The target is a DUF7768 domain-containing protein: MAIVYIASPYKALAVRESQRKAWAISIATQECLKIMRECEGFTPVSPILQFSYLDEEKHREIALKMGLELLKASDYIYMSTHEDAKYSQGMQEELALAKKLGIKELTLDLPL

The starting antibody Fv, numbered sequentially along each chain (H: heavy, L: light, target residues unprefixed): VH: QVQLQESGPGLVKPSQTLSLTCSFSGFSLSMELLAVGWIRQPSGKGLEWLAYIDYRGDTYYNPSLKSRLTISKDTSKNQVSLKITSVTAADTAVYFCARHYMLRYDYWGQGTLVTVSS VL: DIQMTQSTSSLSASVGDRVTITCRASQRIDNSLAWYQQKPGKAVKLLIYYGSKLRSGVPSRFSGSGSGTDYTLTISSLQQEDFATYFCQQGDDLPFTFGQGTKLEIK

Folding the sequences together gives this model.
């Protein structure tokens, strides 16, 4: 059983600020479902889904810290292929940290 | 690949109902947060948004034409239809269908010309 | 309804030129703006979304800038295939509205 950390866009999403959390949750859910369907033996974990009960502004720093601990506990990182992901500094930071920690990138060649 | 294609009558007489069909592939309108809409362009003029229908089946119309428009979907056939009642020469245009996602129309059909003429 | 104004209806330029096309909204739309390319007989193509984000597969010579009510599409080095009409579109409020279009003609 392998744990896959799902990196997906949040602040980079090209939507109104008031809709951003709902879109981020939906996209993270779709990515987790994709891993479940396509990758036998992997358990997807999303920091966006896991910490959705937090206020994105008041709890931003603690959410980032808790997301880091979740990444450290994971066996793989999966980078969302959503179009807005290329604008996500947070995802690039997650990937860079995963490389430093020896956490491998799981890649799927699936169209969005 | 995502593709959309319009089909329509080409020629419609004034006062009749114009019916258009958008057939699409590479996605399903049951997929969350998607919508399909209709945009038209009279010759040499700008684009006018008409309507869209989202994955839940909720419909949205341009208020300037709302009383004449009906949009519907058949998710199992990957089709969206638009009807415009009581057409006049002002309804002569190229009609496009397009997929709406996250504040943008990311895929468009080629357009179909509809001429309203006696 | 939010009115979108493209003050230039036609623009002539040469291959290699830097071209800018402007778009103004009648009220703030706060980056809910997209740019489209239209060629006769072809499907409309999305170029720029959310004011400045480049659609995947669109050449990097295209860029978008602006905020609030004033937005700009820039082509940094015009290519032969860039001959087309360009439209802005606001997605802030229904009904969605488009600029009148700017036809880019190559000298």
């Amino acid at each position: 059983m392998a744990i896959v950390y799902i990196a997906s866009p949040y602040k980079a999403l090209a939507v109104r600020e008031s809709q951003r959390k709902a879109w981020a949750i939906s996209i993270a859910t779709q990515e987790c479902l994709k891993i479940m369907r396509e990758c036998e033996g992997f358990t997807p974990v999303s920091p966006i889904l896991q910490f959705s009960y937090l206020d994105e502004e008041k709890h931003r720093e603690i959410a980032l810290k808790m997301g880091l601990e979740l990444l450290k506990a994971s066996d793989y990182i999966y980078m969302s292929t959503h179009e807005d992901a290329k604008y996500s500094q947070g995802m690039q930071e997650e990937l860079a940290l995963a490389k430093k920690l020896g956490i491998k990138e799981l890649t799927l060649d699936l169209p969005l | 690949q995502v593709q959309l294609q319009e089909s329509g009558p080409g020629l419609v007489k004034p006062s009749q109902t114009l019916s258009l069909t958008c057939s699409f592939s590479g996605f399903s309108l049951s997929m969350e947060l998607l919508a399909v809409g209709w945009i038209r362009q009279p010759s040499g003029k700008g684009l006018e948004w008409l309507a869209y229908i989202d994955y839940r089946g909720d419909t949205y119309y341009n208020p300037s034409l709302k009383s004449r428009l009906t949009i519907s979907k058949d998710t199992s056939k990957n089709q969206v239809s638009l009807k415009i009642t009581s057409v006049t020469a002002a309804d002569t245009a190229v009609y496009f269908c397009a997929r709406h996602y996250m504040l943008r129309y990311d895929y468009w059909g080629q357009g179909t010309l509809v001429t309203v003429s006696s | 309804d939010i009115q979108m104004t493209q003050s230039t209806s036609s623009l002539s330029a040469s291959v290699g030129d830097r071209v800018t096309i402007t778009c103004r909204a009648s009220q703030r739309i706060d980056n809910s703006l997209a740019w489209y390319q239209q060629k006769p007989g072809k499907a409309v193509k999305l170029l720029i979304y959310y004011g400045s984000k480049l659609r995947s597969g669109v050449p990097s010579r295209f860029s978008g800038s602006g905020s609030g009510t004033d937005y700009t599409l820039t082509i940094s080095s015009l290519q032969q295939e860039d001959f087309a009409t360009y439209f802005c579109q606001q997605g802030d409020d229904l009904p969605f509205t488009f600029g009148q279009g700017t036809k880019l003609e190559i000298k």

All structures and binding effects here are computed, and only experiments could confirm them.

## Trial 1: H:102 and H:103

Two neighbours in CDR-H3 change: M to T at position H:102 and L to W at position H:103. The methionine sits against L13, V15, W23 and H82, and the leucine touches V15. The modelled interface deteriorates sharply, leaving no reliable binding geometry. Threonine may be too short to fill the methionine's space, or tryptophan too bulky beside V15.

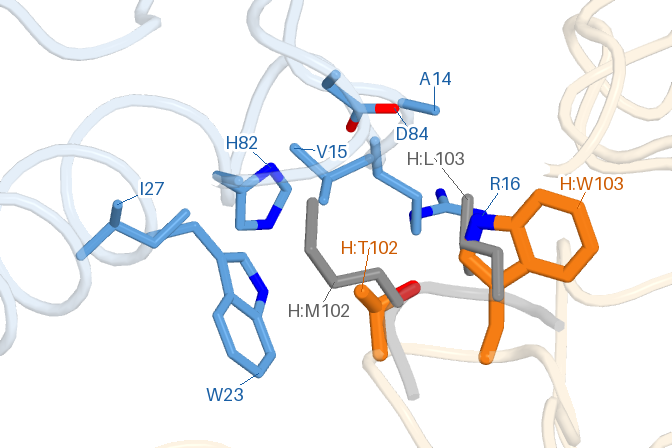
M to T at H:102 and L to W at H:103 near V15, W23 and H82, with old side chains gray, new ones orange and target residues blue. These views use one predicted model apiece and draw its polar contacts as dashes; the text counts only contacts that most of the models share.

## Trial 2: H:102 and L:56

This trial pairs M to Y at position H:102 with S to H at position L:56 in CDR-L2. The methionine spans the patch from L13 to H82, while the serine rests against E83 and hydrogen bonds to it through its own backbone. The variant scores far below the current lead, still the starting design, and cannot be placed with confidence. A rigid ring may not fit where methionine can bend, though the histidine could also be responsible.

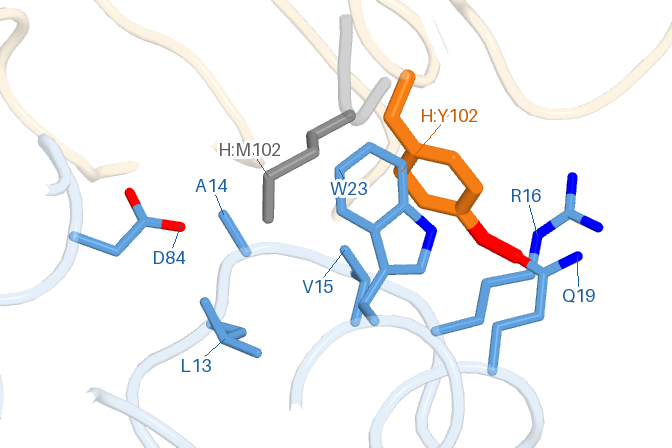
M to Y at H:102, with target residues L13, V15 and W23.

## Trial 3: H:101 and L:92

The substitutions are Y to R at position H:101 in CDR-H3 and D to E at position L:92 in CDR-L3. The tyrosine lies against W23 and hydrogen bonds to H82. The aspartate holds R16 through a salt bridge and a backbone hydrogen bond. Predicted affinity is much lower, and no dependable complex emerges. Arginine probably replaces the ring poorly, and glutamate's extra carbon could misalign the charge pair.

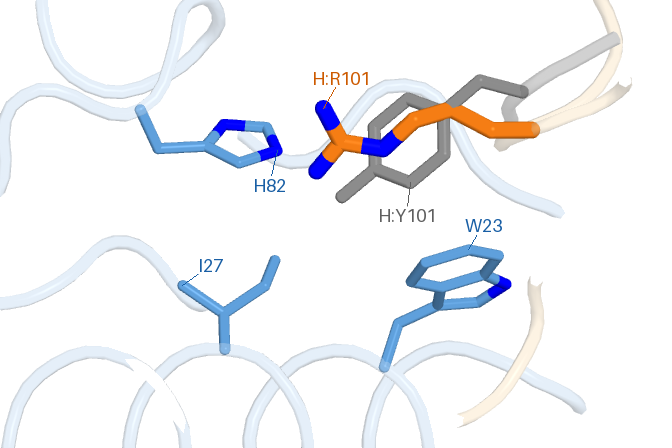
Y to R at H:101, beside target residues W23, I27 and H82.

## Trial 4: H:104 and L:32

R to K at position H:104 in CDR-H3 comes with S to A at position L:32 in CDR-L1. The arginine forms salt bridges with E83 and D84, whereas the serine only grazes R16. This is a better predicted binder, and it becomes the current lead.

Neither new residue holds a steady target contact, but packing appears elsewhere: H:M31 with Q30, H:L33 with A22, and H:M102 with A14. The smaller side chains may let the loops settle differently, although their contributions can't be separated here.

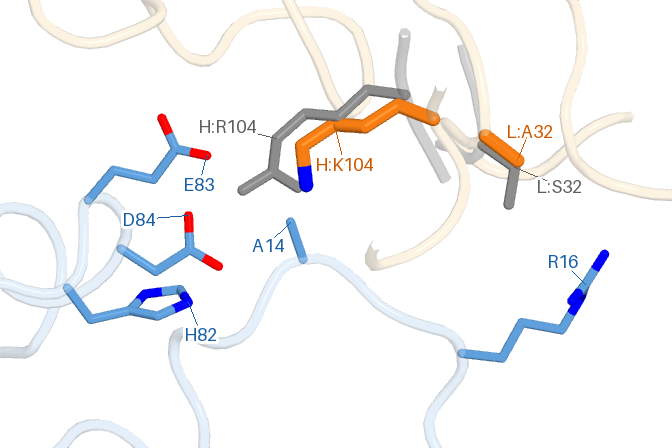
R to K at H:104 and S to A at L:32, with target residues R16, E83 and D84.

## Trial 5: L:50

The single substitution is Y to V at position L:50 in CDR-L2. This tyrosine covers A14 and V15 and hydrogen bonds to the V15 backbone. The change is predicted to diminish binding greatly. The bound arrangement is uncertain, but valine has no hydroxyl and probably lacks the reach to cover this target loop.

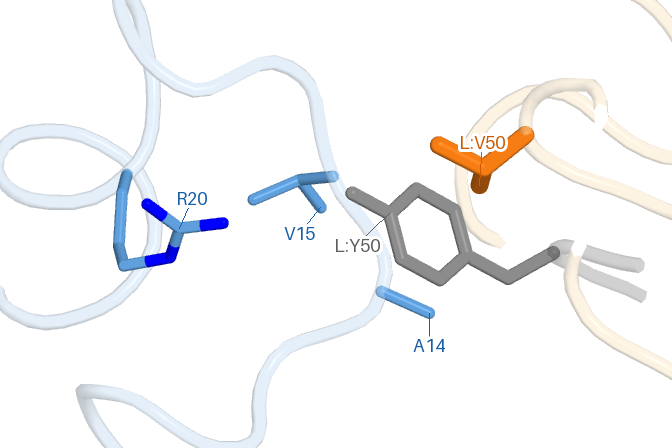
Y to V at L:50, with target residues A14, V15 and R20.

## Trial 6: H:101 and L:92

Here Y to I at position H:101 accompanies D to S at position L:92. In the current lead, the tyrosine contacts W23 and H82, hydrogen bonding to the latter, and the aspartate pairs with R16. The result is a far poorer predicted binder, with no trustworthy placement on the target. Isoleucine lacks the ring and hydroxyl, and serine lacks the charge, so either loss could matter.

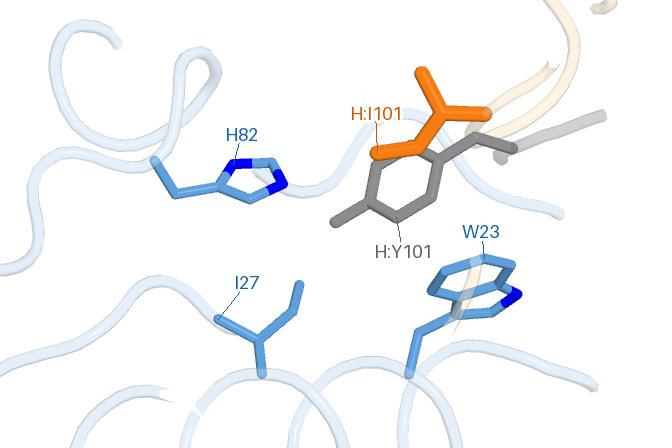
Y to I at H:101, near target residues W23, I27 and H82.

## Trial 7: L:50

Y to D at position L:50 puts a short acid in place of the ring that meets A14 and V15. The variant scores far below the current lead.

Aspartate still touches A14 but loses both the packing and the hydrogen bond with V15. Elsewhere, H:K104 gains a salt bridge to E83 and L:Y49 bonds to the E83 backbone, while the contacts of H:M31 with Q30, L:K53 with A14 and L:R55 with E83 disappear. A charge beside two nonpolar side chains is probably costly, on top of losing the ring.

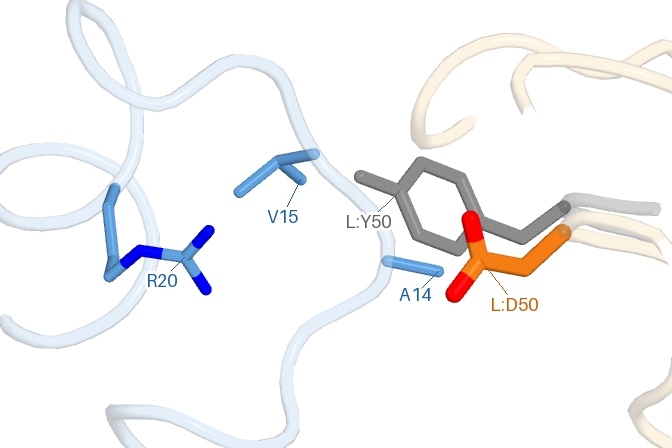
Y to D at L:50, alongside target residues A14, V15 and R20.

## Trial 8: H:102 and L:53

M to Q at position H:102 is combined with K to R at position L:53 in CDR-L2. The methionine touches L13, A14, V15, W23 and H82, and the lysine lies against A14 and Y87. The modelled interface improves, and both substitutions carry forward.

Glutamine stays against V15 and W23 while adding hydrogen bonds to H82 and D84. Arginine keeps Y87, bonds to the A12 backbone and forms a salt bridge with D84. H:E32 also picks up a hydrogen bond to S26, and H:K104 a salt bridge to E83, though H:M31, H:L33 and L:Y49 lose packing with Q30, A22 and D84, respectively. The new polar contacts plausibly outweigh those losses, but neither substitution can be credited alone.

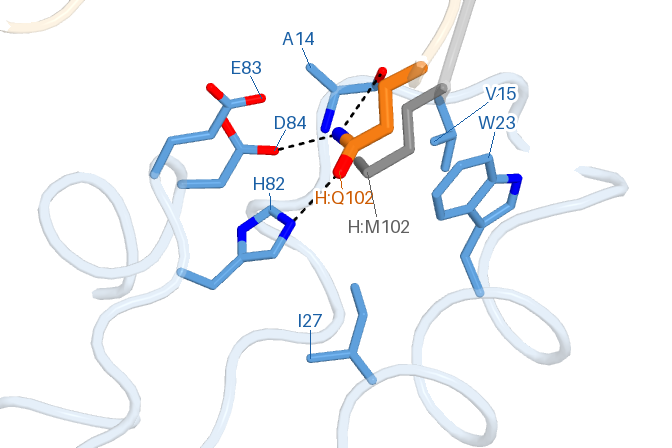
M to Q at H:102, among target residues V15, W23, H82 and D84.

## Trial 9: H:104

K to R at position H:104 restores the starting residue where lysine now pairs with E83. Predicted affinity is lower, so lysine stays. Arginine makes the same salt bridge, and the contacts don't explain the difference. This comparison does isolate a preference for lysine, at least in this background.

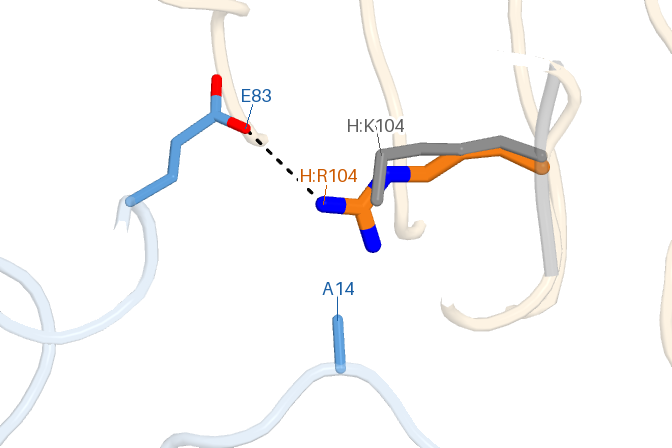
K to R at H:104, with target residues A14 and E83.

## Trial 10: H:101

Y to H at position H:101 swaps the ring that leans on W23 and bonds to H82 for a smaller one. The substitution is predicted to diminish binding. Histidine keeps the W23 contact but makes no hydrogen bond to H82, probably because it can't reach as far as tyrosine's hydroxyl.

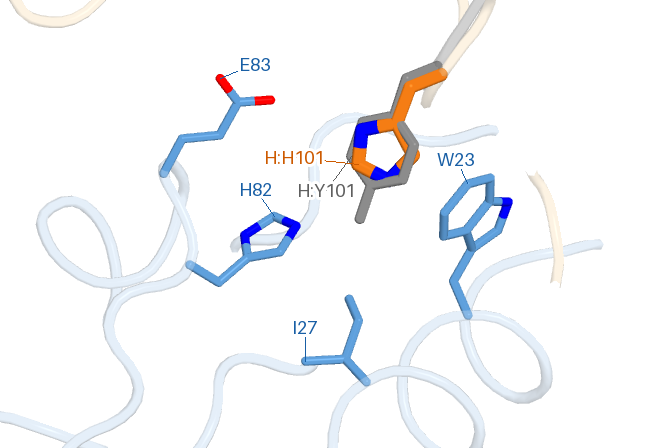
Y to H at H:101, near target residues W23 and H82.

## Trial 11: L:50

Next is Y to L at position L:50, where the current lead's tyrosine contacts only A14. The modelled interface deteriorates markedly. Leucine also touches A14, but the salt bridge between L:D92 and R16 is lost. Hydrophobicity alone seems insufficient, and the tyrosine may help position the target loop that carries both A14 and R16.

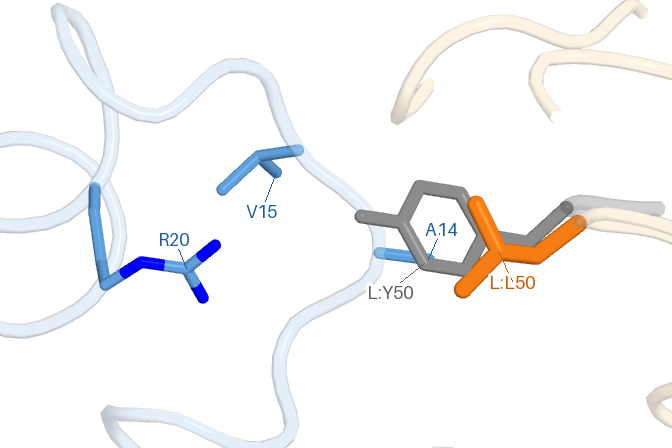
Y to L at L:50, beside target residues A14, V15 and R20.

## Trial 12: H:101 and H:102

The pair is Y to T at position H:101 and Q to F at position H:102. Both old residues touch W23 and hydrogen bond to H82, and the glutamine also engages V15 and D84. This variant is a much poorer predicted binder.

Threonine merely brushes E83, while phenylalanine fits against V15, W23 and H82 without hydrogen bonding. The likely cost is some combination of the missing tyrosine ring and the lost polar contacts.

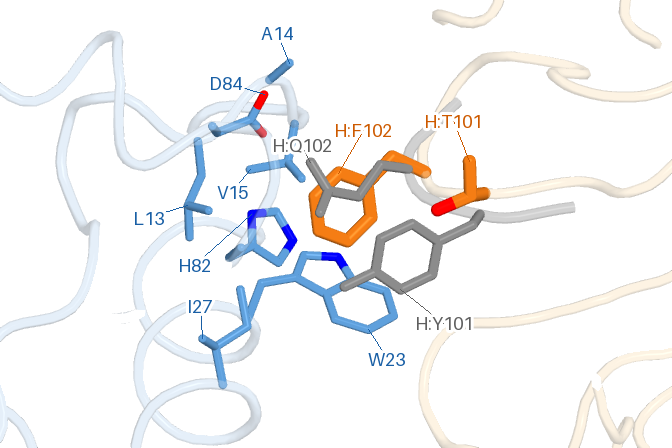
Y to T at H:101 and Q to F at H:102, with target residues V15, W23, H82 and D84.

## Trial 13: H:101 and L:50

Two tyrosines change: Y to F at position H:101, which contacts W23 and H82, and Y to V at position L:50, which contacts A14. Predicted affinity is far lower, and the complex has no well-defined arrangement. Phenylalanine lacks the hydroxyl for H82, but the valine was very damaging alone in trial 5 and could account for the drop.

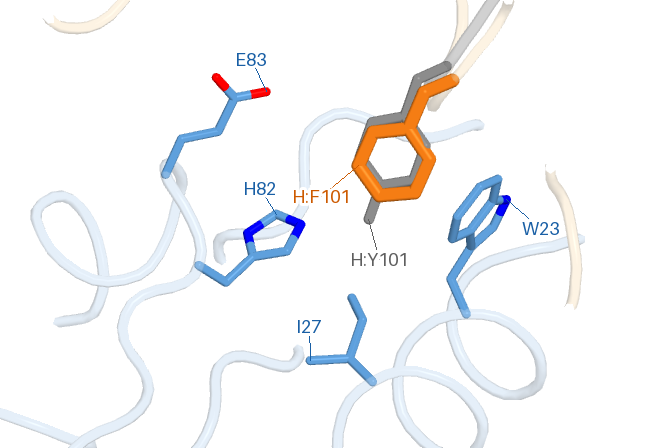
Y to F at H:101, alongside target residues W23 and H82.

## Trial 14: H:102 and L:50

Q to H at position H:102 joins Y to S at position L:50. The glutamine nestles against V15 and W23 and bonds to H82 and D84, while the tyrosine covers A14. The pair scores far below the current lead, with a geometry too uncertain to read contacts from. Losing L:Y50 is a plausible cause, given its other replacements, and histidine may also fail to reproduce glutamine's hydrogen bonds.

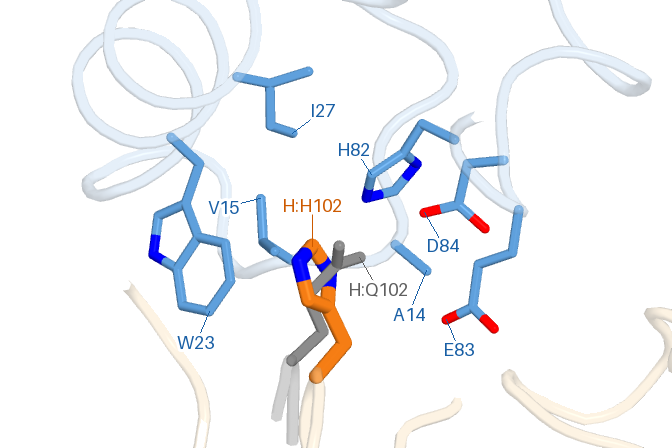
Q to H at H:102, among target residues V15, W23, H82 and D84.

## Trial 15: H:32

E to G at position H:32 removes the side chain of a CDR-H1 residue that hydrogen bonds to S26. This is predicted to boost binding, and the variant becomes the current lead. Glycine only skims S26, so the contacts don't account for the gain. Burying part of the glutamate's charge may have cost more than the bond returned, or glycine may let the loop relax.

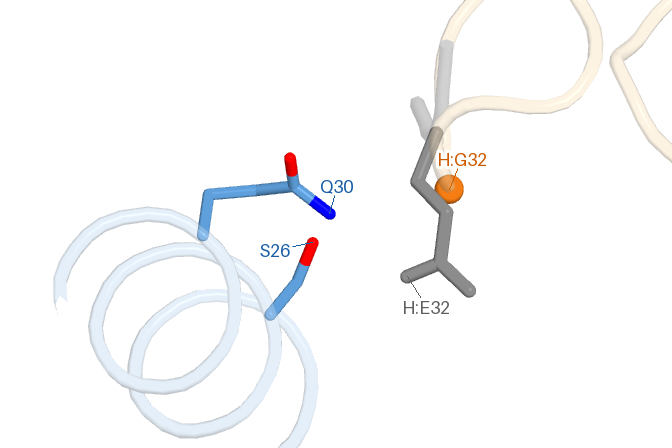
E to G at H:32, with target residues S26 and Q30.

## What the predictions favor

The best design overall comes from trial 15: VH: QVQLQESGPGLVKPSQTLSLTCSFSGFSLSMGLLAVGWIRQPSGKGLEWLAYIDYRGDTYYNPSLKSRLTISKDTSKNQVSLKITSVTAADTAVYFCARHYQLKYDYWGQGTLVTVSS VL: DIQMTQSTSSLSASVGDRVTITCRASQRIDNALAWYQQKPGKAVKLLIYYGSRLRSGVPSRFSGSGSGTDYTLTISSLQQEDFATYFCQQGDDLPFTFGQGTKLEIK

It is a far better predicted binder than the start and carries E to G at H:32, M to Q at H:102, R to K at H:104, S to A at L:32 and K to R at L:53.

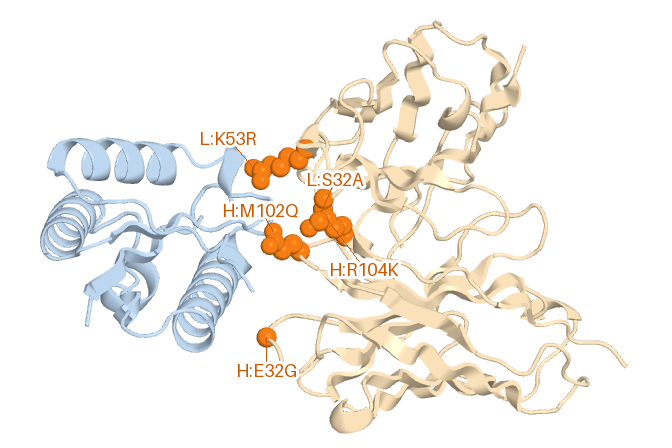
The final complex, with the target pale blue, the binder pale orange and side chains that differ from the start as orange spheres.

The predictions favor a CDR-H3 that combines packing against the helix residue W23 with hydrogen bonds to the loop holding H82 and D84. Tyrosine suits H:101, and glutamine suits H:102, at least alongside L:R53. Variants with threonine or a ring at H:102 all fare poorly, though each carries a second substitution.

Along A14 to R16, the preferred residues are tyrosine at L:50, leucine at H:103 and aspartate at L:92, with only L:50 tested alone. For the acidic pair, the predictions favor H:K104 opposite E83 and L:R53 opposite D84, supported by L:Y49. At the edges, glycine is preferred to glutamate at H:32, and alanine is accommodated at L:32.

The changes to avoid are an aliphatic or small polar residue at L:50, arginine in place of H:K104, and replacements at H:101 that give up the hydrogen bond to H82.